The surface of 3-methyl-2-oxobutanoate hydroxymethyltransferase from Flavobacterium that this nanobody covers spans a helix, the loop that follows it and several neighbouring strands. It mixes aromatic and aliphatic side chains with polar and charged ones.

The target sequence: MKKLFFVFFLVTNVIRAQEIEPKNVIENFFNGFHKKDTLALRATTHKDIVMQSVAKTKEGNKVTTESFSNFLKSIKSLPENLVFEERILDYKVQSDGLLAHVWTPYEFYVNGNLSHKGTNSFTLVKEKEQWVIIHIIDTRMR

The starting nanobody: DVQLVESGGGLVQPGGSLRLSCAASESGFFTFIAAWYRQGPGEQRELVAVIFMEYVKFYADSVKGRFTISRDNAKNMVYLLMSNLRPEDTAVYYCNRAGDDPWGQGTQVTVSS

The predicted pose of the binder on its target:
Amino acid sequence: MKKLFFVFFLVTNVIRAQEIEPKNVIENFFNGFHKKDTLALRATTHKDIVMQSVAKTKEGNKVTTESFSNFLKSIKSLPENLVFEERILDYKVQSDGLLAHVWTPYEFYVNGNLSHKGTNSFTLVKEKEQWVIIHIIDTRMR
Amino acid sequence: DVQLVESGGGLVQPGGSLRLSCAASESGFFTFIAAWYRQGPGEQRELVAVIFMEYVKFYADSVKGRFTISRDNAKNMVYLLMSNLRPEDTAVYYCNRAGDDPWGQGTQVTVSS
């Protein structure tokens, strides 16, 4: 009489959060931006994020810095019927696995009409296996 | 604490024009967003116009095509050019950033024949 011993092997499945690539983090940022979703916007960013813009003025190019908390407050205050779309024309991505850069030329539409154009420069870092945006600077041109 | 000072209001006939101005005491207060609100007699304060970033503008339906918001970030100033004014535009007008404190005293606009 052959006795077959089955060793019952308990396989515990560990559910891992799927790593989102730098480009996908930027796509999530814009989706949050377009929906005026401040929680979604915060989820894509480092706590020490720096936001800047460059605009052409009569006195030359002017750099401004906006706090991310003020940016979020402003987004939340916008009227529901102010509909805008930052249309990304290209994603140029560079990464070494700890640092990433994403270059995005864009066109900005308001209620279906072209408002302005420019380029975004995003810097991302990998923190706890998650890419997060730590710096944004954009240009705004007519 | 930021102080907001509205000016440029007055008495005007229907069809007339006024240019409102707003100064903020804190540099950069209006860099990202600026808005104009108004409050008529016995009414709640309502949004009139928004300028968002450099070029994005929004207007309440009641003022579309008649009012123009603009801003001068170098001077930390926000403006409202009001044209073809109507009696229903009579209100105290306020500048603001996002519809919360602080508020200025406002500037009275009265449209009356």

Residues are numbered sequentially along each chain, without an antibody numbering scheme. At the outset, the binder's CDR1 loop rests around target Phe71 and Ser74 in the helix, while CDR2 reaches from target Pro79 across to Phe108 and Arg140. Each variant carries binder mutations and is compared with the working design, the best one so far. All structures and outcomes here are computed predictions, and none has been measured.

What happens when p.Tyr55Phe removes a hydroxyl group from CDR2?

Result: The variant ranks about the same, and the starting design stays. Both rings lie against target His116, Arg140 and Arg142, and phenylalanine also meets Met141. In this setting the hydroxyl appears to add little.

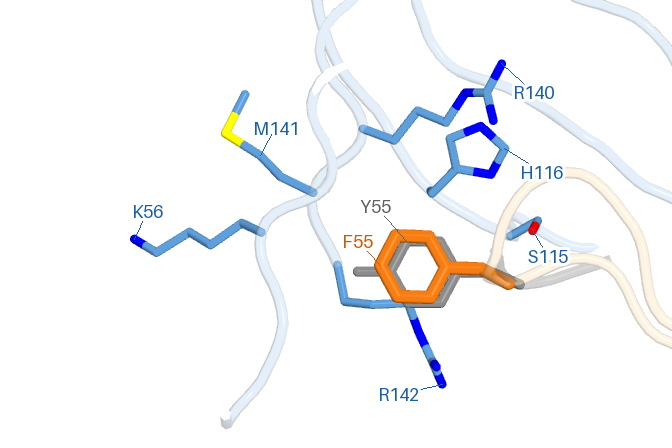
The p.Tyr55Phe site, with the old side chain in gray, the new one in orange and target residues, including His116, Arg140, Met141 and Arg142, in blue. Throughout, dashed lines are the polar contacts of just the one model drawn; the text follows the consensus of the predictions, so the two can differ.

What if p.Tyr55Phe comes together with p.Ala34Met in CDR1 and p.Ala98Gly in CDR3?

Result: The combination is predicted to strengthen binding and becomes the working design. Where Ala98 only grazes target Ser77, Gly98 hydrogen-bonds to it through its backbone. Phe55 keeps the ring contacts and adds a backbone hydrogen bond to target Ser115, while position 34 has no lasting contact before or after. Binder Phe32 trades target Ser74 for Met51, and binder Ile33 and Val50 gain target Ser77 and Pro79, respectively. The binder may be settling differently, but no single mutation can take the credit.

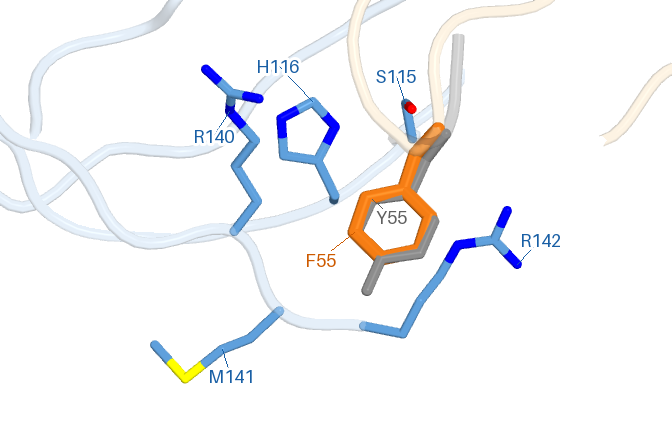
The p.Tyr55Phe mutation beside target Ser115, His116, Arg140, Met141 and Arg142.

How does a larger ring in CDR2, p.Phe58Trp, fare?

Result: This variant ranks higher and is carried forward. Like phenylalanine, tryptophan lies along the target loop at Pro79, Asn81 and Leu82, but it also hydrogen-bonds to Asn81. Its indole offers a donor that phenylalanine lacks, which plausibly suits this partly polar loop.

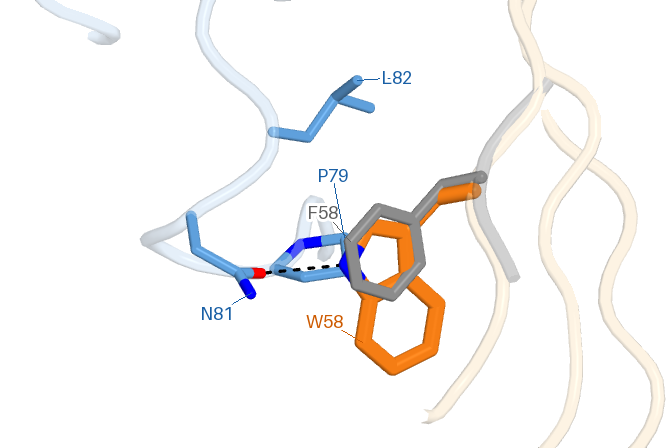
The p.Phe58Trp mutation with target Pro79, Asn81 and Leu82.

Does lengthening an acidic side chain in CDR3, p.Asp100Glu, matter?

Result: Predicted binding is essentially unchanged, so Asp100 stays. Aspartate has no persistent partner on the target, and glutamate merely brushes Lys73. Opposite charges probably gain little from so glancing an encounter.

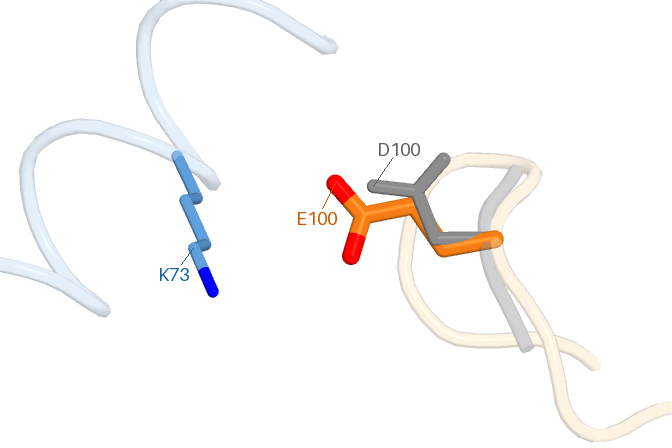
The p.Asp100Glu mutation near target Lys73.

What follows when p.Phe32Met exchanges a CDR1 ring for a flexible chain?

Result: The ranking holds about level, and Phe32 is retained. The ring contacts target Met51, Glu66, Asn70 and Phe71. Methionine keeps Glu66 and Phe71 and adds a backbone hydrogen bond to Glu66, so another sizeable hydrophobic residue seems able to do comparable work.

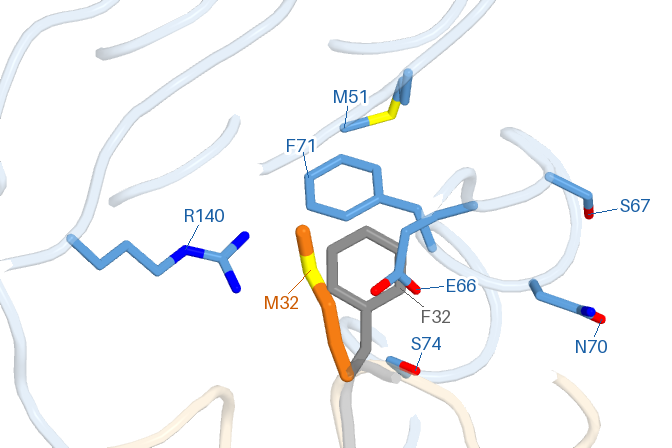
The p.Phe32Met mutation among target Met51, Glu66, Asn70 and Phe71.

What does p.Lys57Asn, which removes a positive charge from CDR2, do?

Result: It is predicted to weaken binding and is set aside. Lysine only skims target Leu82 and Val110, and asparagine skims Leu82 alone. Other binder residues actually gain contacts, such as Phe52 with target Phe84, so the contacts do not explain the decline.

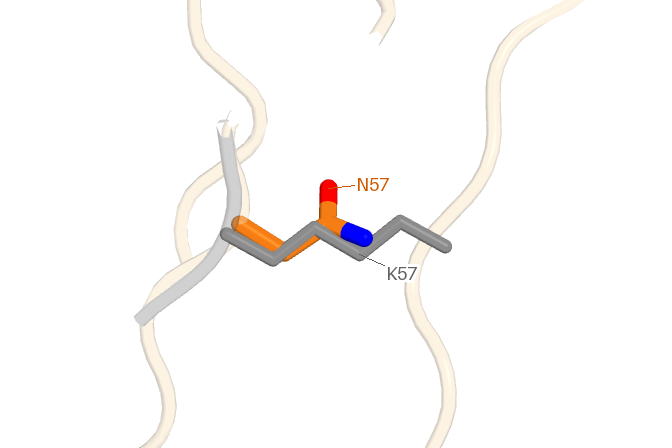
The p.Lys57Asn site, with no target residue close enough to be drawn.

How does the complex respond to a small amide in CDR2, p.Phe55Asn?

Result: The mutation is predicted to destabilize the complex greatly, and Phe55 stays. Packing against target His116, Arg140, Met141 and Arg142 and the backbone bond to Ser115 give way to faint contact with Ser115 and Arg142. Binder Ile33, Val50 and Val56 lose contacts too. A broad ring can lie against histidine and arginine side chains, and asparagine is probably too small and polar to substitute.

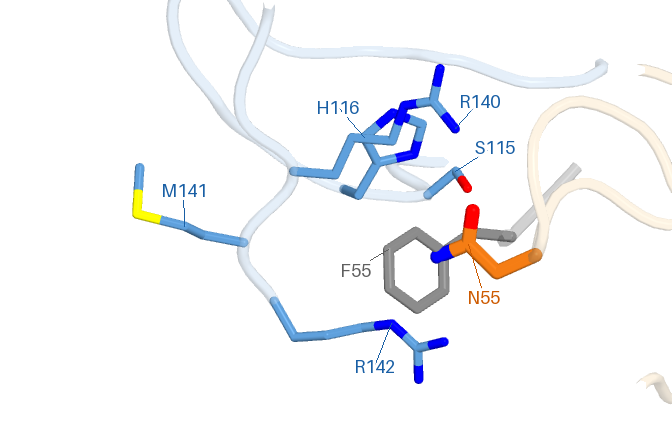
The p.Phe55Asn mutation facing target Ser115, His116, Arg140, Met141 and Arg142.

What comes of putting a positive charge into CDR1 with p.Phe30Arg?

Result: Binding is predicted to strengthen, and Arg30 joins the working design. Phenylalanine makes no sustained contact, whereas arginine lies against target Asn70 and Lys73. Binder Thr31 also gains target Thr64, and binder Phe52 gains target Phe84. Arginine and the nearby Lys73 carry like charges, but the added packing apparently outweighs any repulsion.

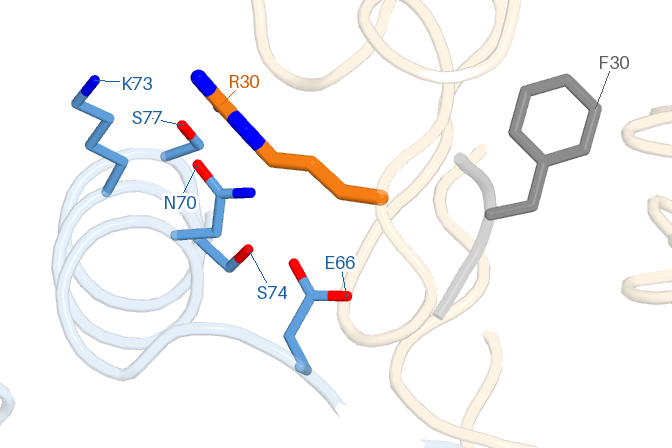
The p.Phe30Arg mutation alongside target Asn70, Lys73 and Ser74.

And if p.Arg30Glu reverses that charge?

Result: The variant ranks lower, leaving Arg30 in place. Glutamate touches and hydrogen-bonds to target Asn70 but does not engage Lys73, and binder Ile33 loses target Ser77. The salt bridge that the charges might suggest does not form in the predicted structure.

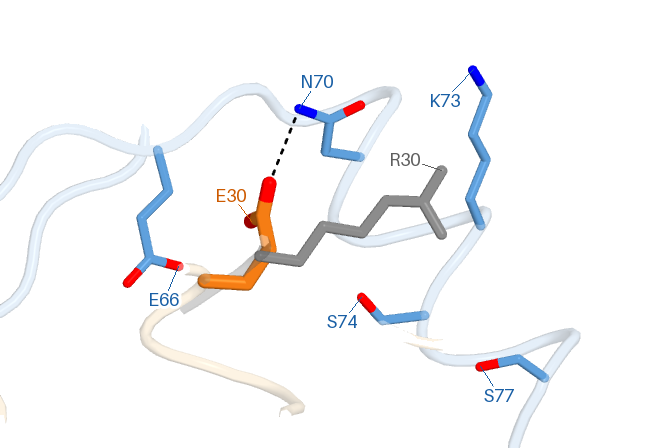
The p.Arg30Glu mutation alongside target Asn70, Lys73 and Ser77.

What happens if p.Phe55Tyr now restores the original CDR2 hydroxyl?

Result: This is predicted to weaken binding, so phenylalanine remains. Tyrosine meets the same target residues, His116, Arg140, Met141 and Arg142, but binder Ile33, Val50 and Phe52 lose their respective contacts with target Ser77, Pro79 and Phe84. Since the two rings rank alike in the starting design, the preference seems to depend on the mutations acquired since.

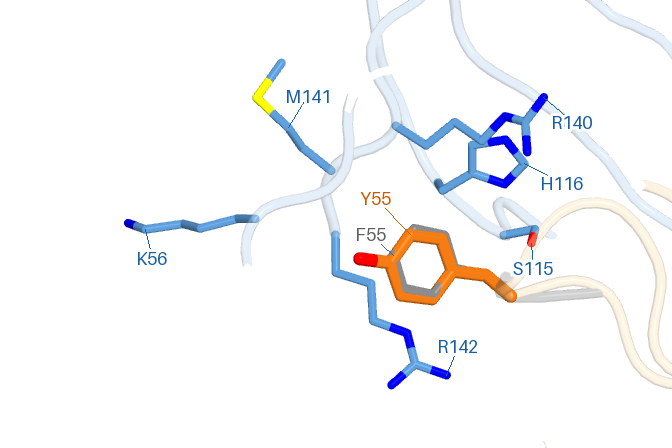
The p.Phe55Tyr mutation with target His116, Arg140, Met141 and Arg142.

Where does a neutral amide in CDR1, p.Arg30Gln, leave the design?

Result: It ranks about level with the working design, which keeps Arg30. Glutamine gives up target Lys73 but stays against Asn70 and hydrogen-bonds to its backbone. A positive charge therefore seems dispensable here. Glutamate also reaches Asn70 yet ranks lower, which suggests a preference for a long polar side chain that is not acidic.

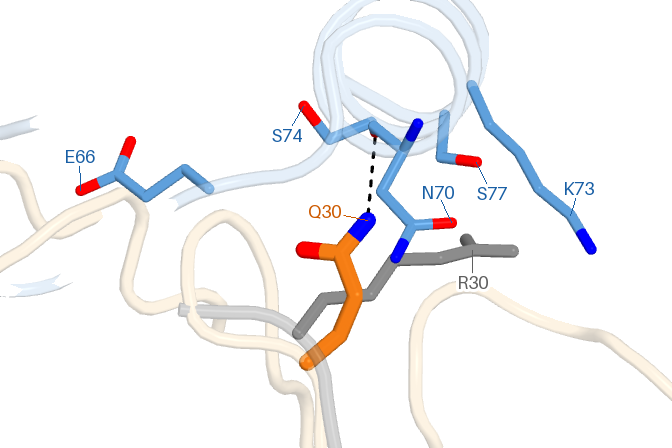
The p.Arg30Gln mutation next to target Asn70, Lys73 and Ser74.

What is the joint effect of p.Gly28Ile, p.Thr31Ser and p.Ile33Ala in CDR1?

Result: Together they are predicted to destabilize the complex, and none is kept. Ile28 just reaches target Asn70, where glycine has no regular contact. Ser31 keeps the hydrogen bond to target Glu66 and adds one to Arg140, but loses threonine's contact with Thr64. Ala33 gains a backbone bond to target Ser74 while giving up Ser77, and binder Arg30 leaves target Asn70 and Lys73. Lost packing may outweigh the new hydrogen bonds, though the mutations' effects cannot be separated.

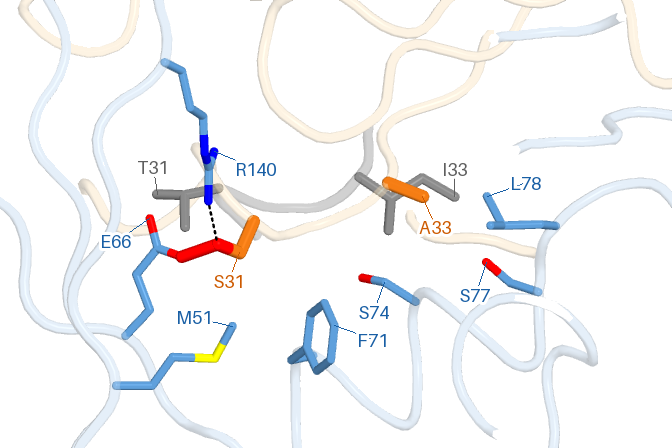
The p.Thr31Ser and p.Ile33Ala mutations with target Glu66, Ser74, Ser77 and Arg140.

How does p.Phe32Arg, a charge in place of a CDR1 ring, turn out?

Result: The variant ranks far lower and is dropped. Phenylalanine nestles against target Met51, Glu66 and Phe71, whereas arginine hardly reaches Glu66 despite their opposite charges. Binder Arg30 also loses target Lys73. Given that methionine is tolerated, this site probably needs hydrophobic bulk more than aromaticity.

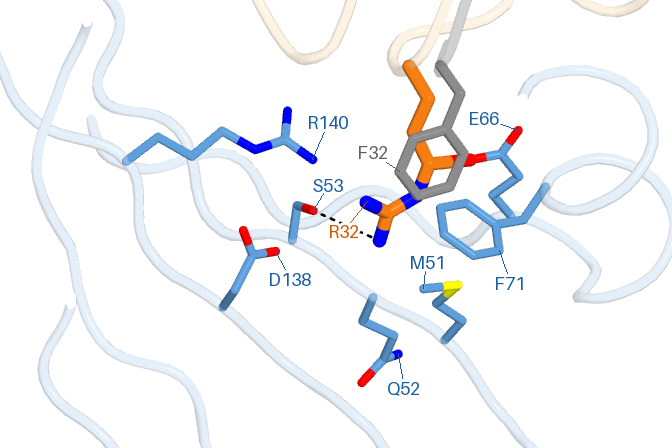
The p.Phe32Arg mutation among target Met51, Glu66, Phe71 and Arg140.

What difference does one more carbon in CDR2, p.Val56Leu, make?

Result: Binding is predicted to weaken sharply, and Val56 stays. Leucine retains valine's contacts with target Leu82, Phe108 and Val110 and adds Phe84. However, binder Phe52 loses that same Phe84, and binder Arg30 and Thr31 lose target Lys73 and Thr64. Valine may already fill this hydrophobic patch, so that a longer side chain shifts the rest of the binder.

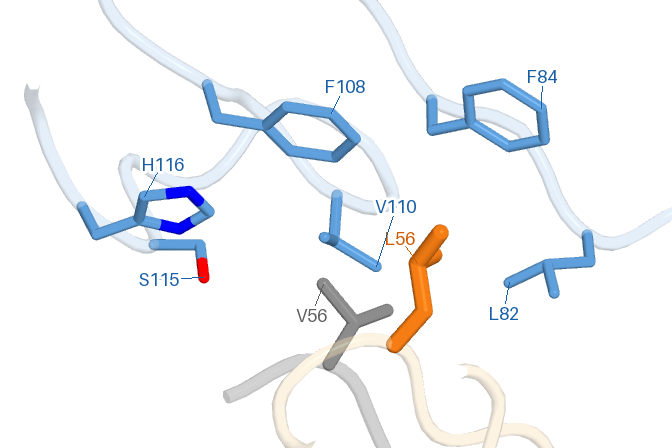
The p.Val56Leu mutation against target Leu82, Phe84, Phe108 and Val110.

What if p.Glu54His replaces a CDR2 acid with an imidazole ring?

Result: The change is predicted to destabilize the complex severely and is not adopted. Glutamate rests on target Ala55 and forms a salt bridge with Arg140, while histidine has only marginal contact with Arg140. Binder Ile33 and Val50 also lose contacts. Histidine cannot supply the negative charge, making the lost salt bridge a likely cause.

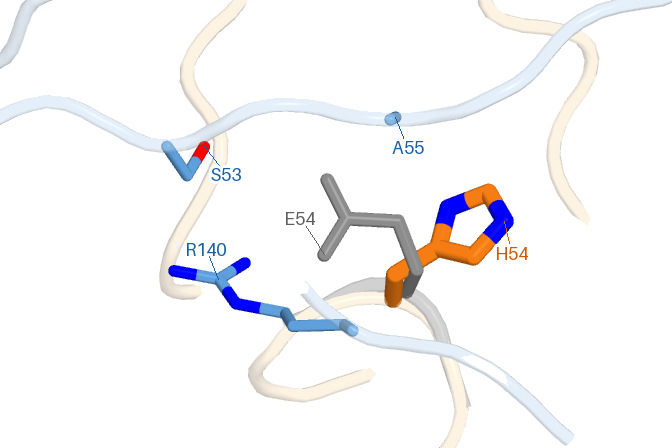
The p.Glu54His mutation near target Ser53, Ala55 and Arg140.

How does a longer amide in CDR2, p.Phe55Gln, compare with the ring?

Result: It ranks far lower, and the working design stands. Glutamine holds on to target Arg142 but loses His116, Arg140 and Met141, and binder Phe32, Ile33 and Val50 shed contacts as well. Taken with asparagine, this suggests that length cannot replace a flat aromatic face.

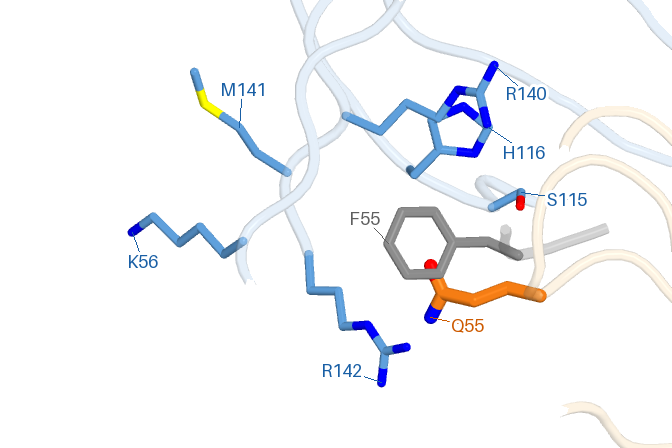
The p.Phe55Gln mutation facing target His116, Arg140, Met141 and Arg142.

The best design overall carries p.Phe30Arg, p.Ala34Met, p.Tyr55Phe, p.Phe58Trp and p.Ala98Gly. It ranks far higher than the start, and its interface is predicted with confidence.

Its sequence: DVQLVESGGGLVQPGGSLRLSCAASESGFRTFIMAWYRQGPGEQRELVAVIFMEFVKWYADSVKGRFTISRDNAKNMVYLLMSNLRPEDTAVYYCNRGGDDPWGQGTQVTVSS

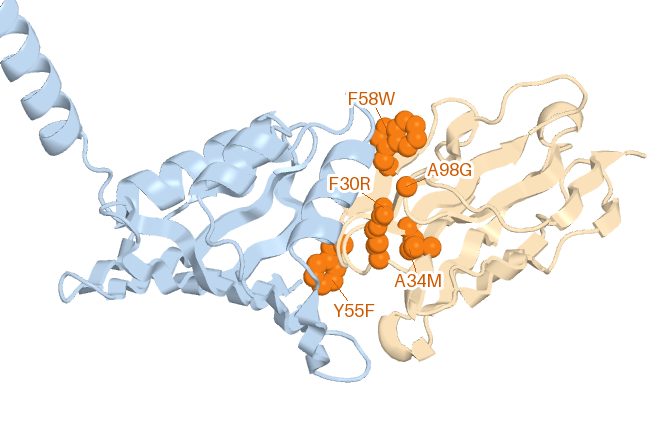
The whole final complex, with the target in pale blue, the binder in pale orange and the side chains that differ from the start as orange spheres.

What, then, does this target want from a binder? In CDR2, the predictions favor an acid at 54 to pair with target Arg140, phenylalanine at 55 against target His116 and the nearby arginines, a compact valine at 56, and tryptophan at 58 to cover the target loop and bond to Asn81. Binder Phe52 and Met53 add packing, though neither is varied. In CDR1, they favor hydrophobic bulk at 32 and arginine or glutamine at 30. Binder Met34 and Gly98 are supported only as part of a combination, as is keeping Gly28, Thr31 and Ile33.

The predictions disfavor amides at binder position 55, arginine at 32, histidine at 54 and leucine at 56 most strongly, followed by glutamate at 30, asparagine at 57 and, in the later design, tyrosine at 55. On this surface they tend to favor new contacts that leave the existing packing largely intact.